# Designing a minibinder against a bacterial LysR family regulator

A cysteine, set in a helix among hydrophobic side chains, is the most distinctive residue of this site on a bacterial LysR family transcriptional regulator. The binder was a 93-residue helical miniprotein.

Target sequence: ARHMDTLKAIQVFVSIAQHGNLTKAAEHLNYSRAMVSRYLEHLEHTFSTRLFQRNTRKISLTPAGEKALLYCENILQQQQLLQELAAPEQHNGTIRFTCGLFLFELGVAECIRQFKRQHPHIQFDVYLTESTMD

Starting binder: SERLRELVRRQAPNINHAAAEEFFDFLRDFANLVVRAIRRYGADSEQGRAYREFYDLLLDLIELIVEEAMPDDPEVHEAFERLRRENERLLNQ

Nothing was measured in a lab: the structures were predicted, and every effect was judged from those models. Each mutant was compared with the parent sequence, meaning the best design up to that point.

## E22F/R28Y/F54L/E75Q

Binder F54, in helix 3, rested against target C111, I112, F115 and F124, while E22, R28 and E75 had no lasting target contacts. The mutant was strongly disfavored by the calculation and could not be placed reliably. Leucine may have underfilled the space around F54, though the other substitutions could have contributed.

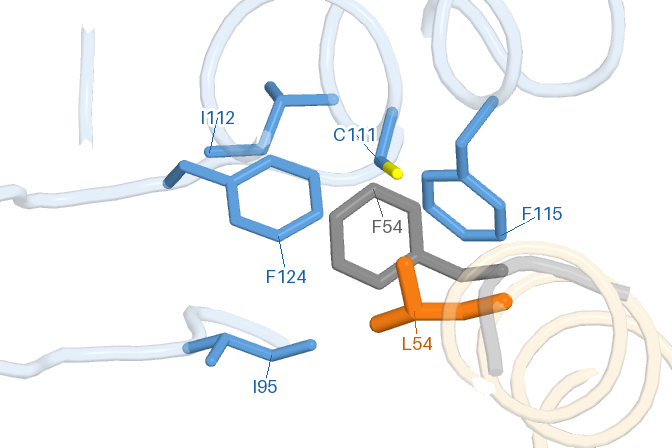
F54L near target C111, I112, F115 and F124, with the old side chain gray, the new one orange and target residues blue. Here and below, any dashes link polar atoms that lie close in one sampled model; only those that persist from model to model count as bonds in the text.

## L4F/E22Y/R28A

L4, in binder helix 1, lay against target G107, E110 and C111; the other two positions were off the interface. A large drop in affinity was predicted, with no dependable binding mode. A phenyl ring may have been too bulky so close to the target helix.

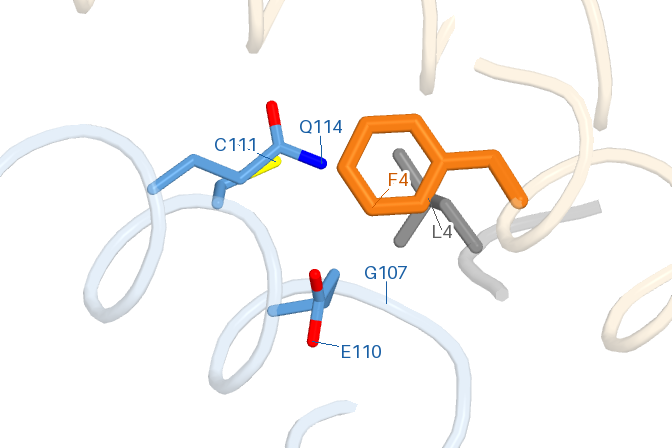
L4F beside target G107, E110, C111 and Q114.

## F23V/R28L/R40L

In binder helix 2, F23 covered target F102, L103, L106 and M133, R40 grazed target Q90, and R28 had no regular partner. These substitutions were predicted to destabilize the complex, and its geometry became uncertain. Valine probably could not span the hydrophobic patch as the ring had.

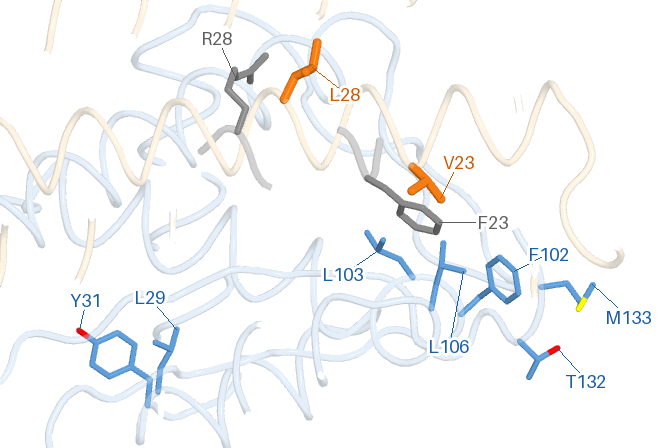
F23V and R28L with target residues including F102, L103, L106 and M133.

## L4K/E53Q

Besides replacing L4 on the target helix, this mutant altered binder E53, which touched target F115 and hydrogen-bonded to H119. It was expected to reduce affinity sharply, and no convincing complex emerged. Lysine could in principle pair with target E110, but losing leucine's compact hydrophobic shape may have mattered more. Removing E53's charge could also have hurt.

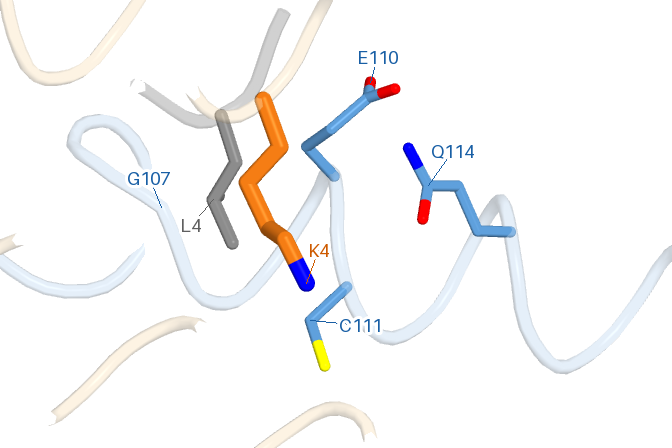
L4K next to target G107, E110, C111 and Q114.

## F30Y/A50V/R82S/L83I

Binder F30 sat on target F97, and A50 on F115 and H119. R82 and L83, in helix 4, made no consistent contact. The calculation disfavored the set and left its placement unresolved. Burying a tyrosine hydroxyl or crowding position 50 were plausible costs.

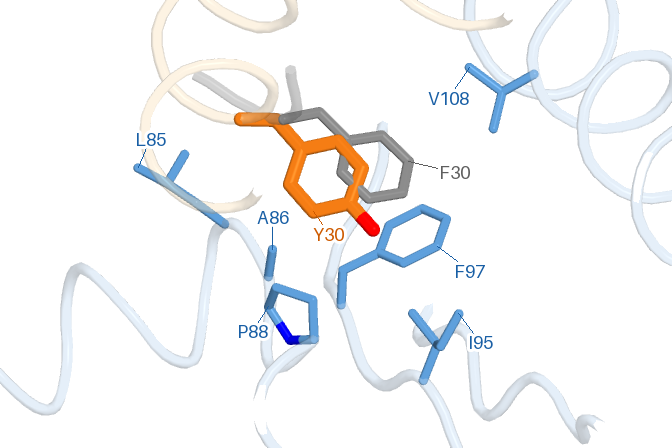
F30Y among target P88, I95, F97 and V108.

## A19Q/L33R/R36Q/L90R

Along binder helix 2, A19 touched target M133 and L33 touched P88, whereas R36 and helix 4's L90 had no stable partners. This combination was expected to enhance affinity, and it became the parent sequence.

R33 hydrogen-bonded to the backbone of target R96, Q19 brushed F102, and Q36 and R90 stayed off the interface. Binder E21 gained a salt bridge to target R38, and binder F24 and D25 met target M35 and K8, although binder Y51 lost Q90. Arginine's long reach may have suited the exposed backbone of a strand, but no substitution was tested alone.

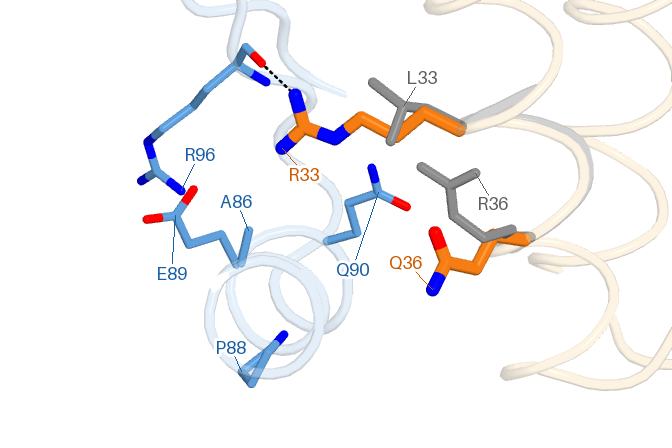
L33R and R36Q near target P88, Q90 and R96.

## L7H/E22F/R33K

In the new parent sequence, binder L7 leaned on target E110, E22 touched target R2, and R33 bonded to the R96 backbone. Marked destabilization was predicted, with no trustworthy arrangement of the chains. Lysine kept the charge but perhaps lacked arginine's reach and bonding geometry; the other substitutions were equally possible causes.

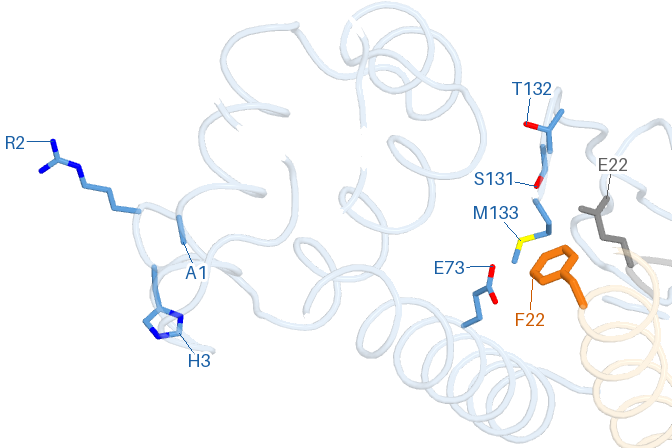
E22F near target R2, H3, T132 and M133.

## V8W/I15F

Binder V8 contacted target L106, and I15, in the following loop, contacted F102 and L106. The pair was heavily disfavored by the calculation, which found no clear way to dock it. Two larger aromatics may have overfilled the space around L106.

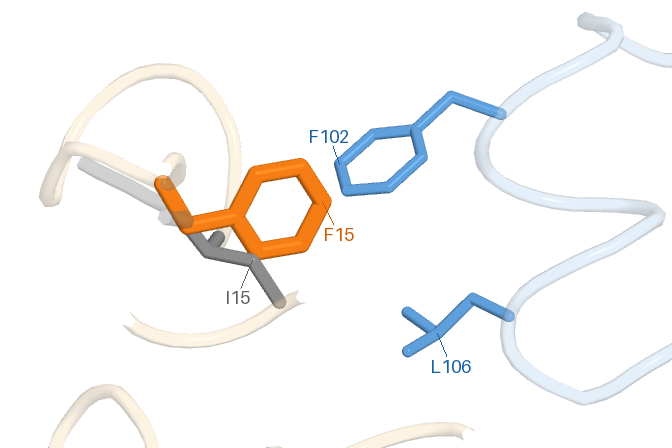
I15F beside target F102 and L106, with the mutant laid onto the earlier design's pose.

## R3D/R33W/A50E/Y51L

Binder R3 lay against target E110, R33 bonded to the R96 backbone, A50 met F115 and H119, and Y51 met I95 and I122. The mutant was expected to reduce affinity.

D3 put a negative charge near E110, W33 traded the backbone bond for contact with P88 and I95, and L51 only skimmed Q90 and I95. E50 touched H119 and I122 and hydrogen-bonded to H121, which apparently did not offset the repulsion and lost contacts.

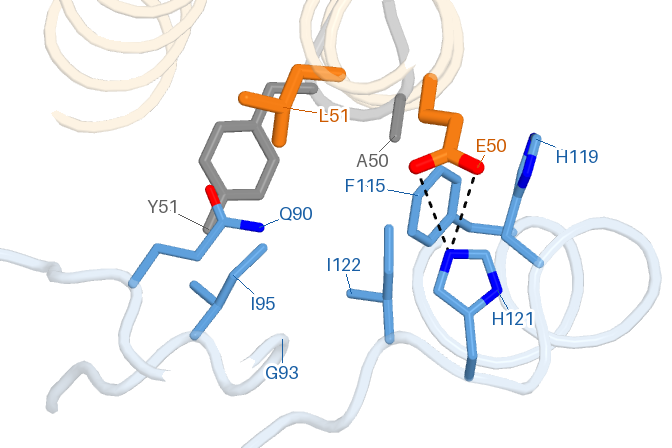
A50E and Y51L with target I95, F115, H119, H121 and I122.

## V8W/E67R

The valine beside target L106 was replaced again, this time with binder E67, which had no persistent target contact. Predicted affinity fell steeply, and the binder's position was undetermined. Two poor results sharing V8W suggested that tryptophan was too large here, without proving it.

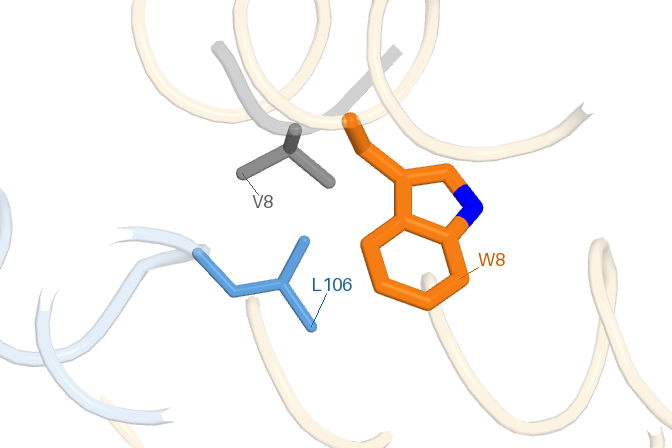
V8W next to target L106.

## A18S/A79E

Binder A18 touched target R2, and A79, in helix 4, touched target Y31. These substitutions were predicted to destabilize the complex greatly.

The binder shifted, leaving S18 just reaching M133 and E79 without a partner. Binder Q19 and R40 picked up target M133 and L81, but the contacts with target R38, M35 and K8 disappeared. Those losses may have contributed, though why the binder moved was unclear.

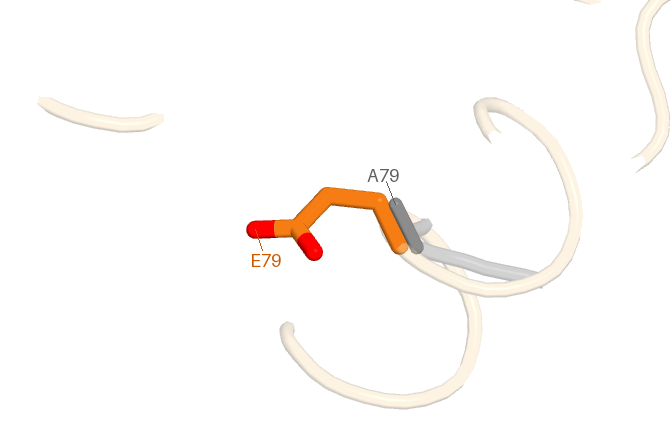
A79E, with the old binder laid onto the new pose and no target residue close enough to draw.

## Q11M/F54I

Binder Q11 lay across target F102 and L106, while F54 occupied the hydrophobic cluster around C111. The calculation strongly disfavored this mutant and gave no credible placement. As with F54L, a smaller aliphatic side chain may have been a poor stand-in for the ring, although Q11M could have shared the blame.

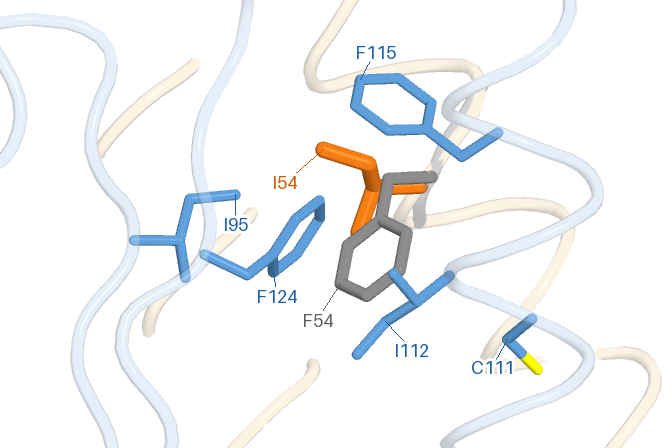
F54I among target C111, I112, F115 and F124, with the mutant laid onto the earlier design's pose.

## Q11G/F30Y/A50H/L61Y

All four binder positions faced the target: Q11 at F102 and L106, F30 at I95 and F97, A50 at F115 and H119, and L61 at G107, V108 and C111. Affinity was expected to drop substantially, and the docking was unreliable. Glycine can weaken a helix, and tyrosine may have been too large against G107, but these effects could not be separated.

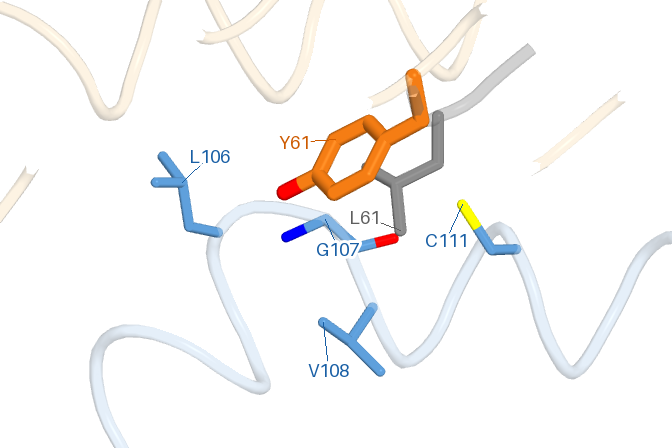
L61Y facing target L106, G107, V108 and C111.

## L58E/L61I/A79G

Binder L58 made only glancing contact with target C111, L61 covered G107, V108 and C111, and A79 touched Y31. The mutant was favored by the calculation and took over as the parent sequence.

In a shifted pose, E58 grazed F97 and C111, I61 kept G107 and C111, and G79 had no steady partner. Binder F26 gained target F97 and V108, and Q19 settled onto F102. Meanwhile binder R3 and L7 lost their packing on E110, and L4 lost C111. Better seating of helix 2 may have outweighed the looser helix 1, but the contacts did not reveal which substitution was responsible.

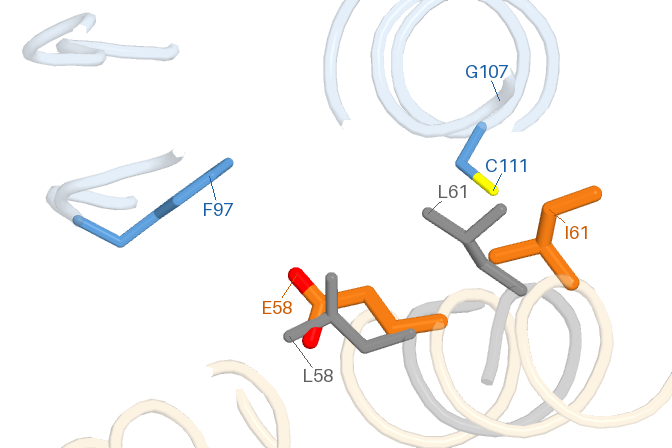
L61I and L58E near target F97, G107 and C111, with the old binder laid onto the new pose.

## R3F/I65F

Binder R3 now scarcely reached target E110, and I65, in helix 3, rested on L106. The two phenylalanines were predicted to destabilize the complex.

F3 lay against E110, F65 stayed on L106, and binder I15 gained L106. However, binder Q11 and F23 lost F102, and I62 lost L103. The added bulk may have disturbed neighboring packing, and F3 offered no charge to complement E110.

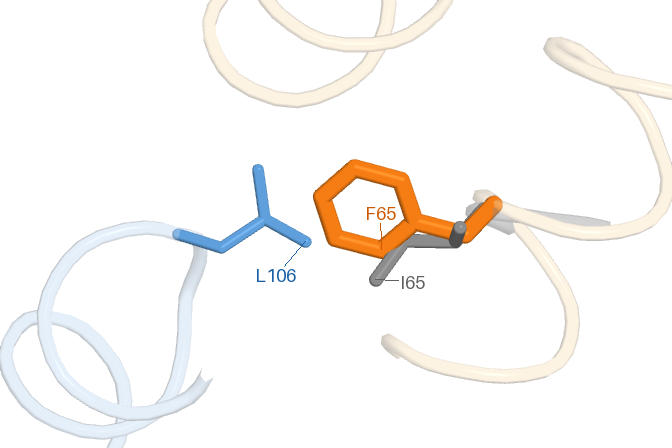
I65F beside target L106, with the old binder laid onto the new pose.

## L57M/I61L

Binder L57 contacted target C111 and F115, and I61 contacted G107 and C111. The pair was expected to enhance affinity and was carried forward.

M57 kept the same partners, while the restored L61 regained V108. Binder R3 and L4 returned to E110 and C111, and Q47 hydrogen-bonded to the backbone of target T94. Flexible methionine and leucine, neither branched at the beta carbon, may have fitted the target helix more closely. The result also suggested that I61 had not been essential to the earlier gain.

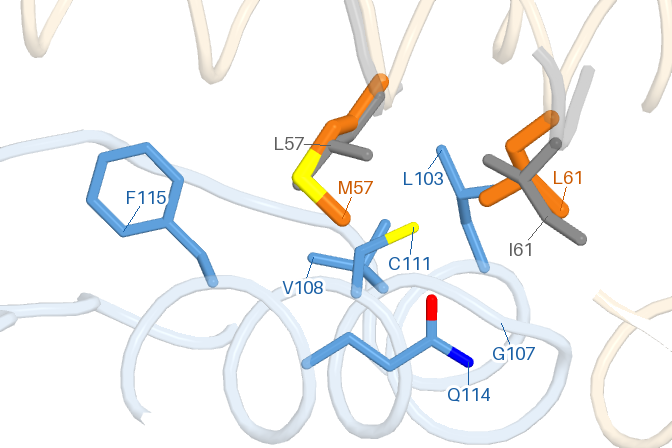
I61L and L57M against target G107, V108, C111 and F115.

## What the predictions favor at this site

That last mutant was the best overall. It carried A19Q/L33R/R36Q/L57M/L58E/A79G/L90R, had a confidently modelled interface, and was strongly favored over the start.

Final binder: SERLRELVRRQAPNINHAQAEEFFDFLRDFANRVVQAIRRYGADSEQGRAYREFYDMELDLIELIVEEAMPDDPEVHEGFERLRRENERRLNQ

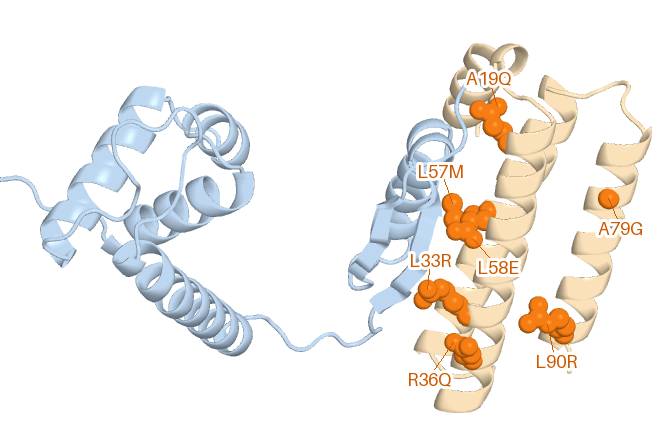
The final complex, with the target pale blue, the binder pale orange and side chains that differ from the start as orange spheres.

Every mutant combined substitutions, so preferences at single positions remain inferences. The predictions favored a hydrophobic center built on binder phenylalanines: F23 on target F102, L103 and L106, F26 and F30 around F97, and F54 among C111, I112, F115 and F124. Along the target helix, they favored medium-sized nonpolar residues, with L4 and L61 by G107, M57 by C111, and I65 by L106.

At the rim, the preferred design offered hydrogen bonds: binder R33 and Y51 to the target R96 backbone, Q47 to the T94 backbone, and E53 to H119. It also kept a positive R3 beside target E110.

The calculations argued against shrinking F23 or F54, adding a hydroxyl to F30, placing an acid beside target E110, or crowding target L106 and G107 with new aromatic rings.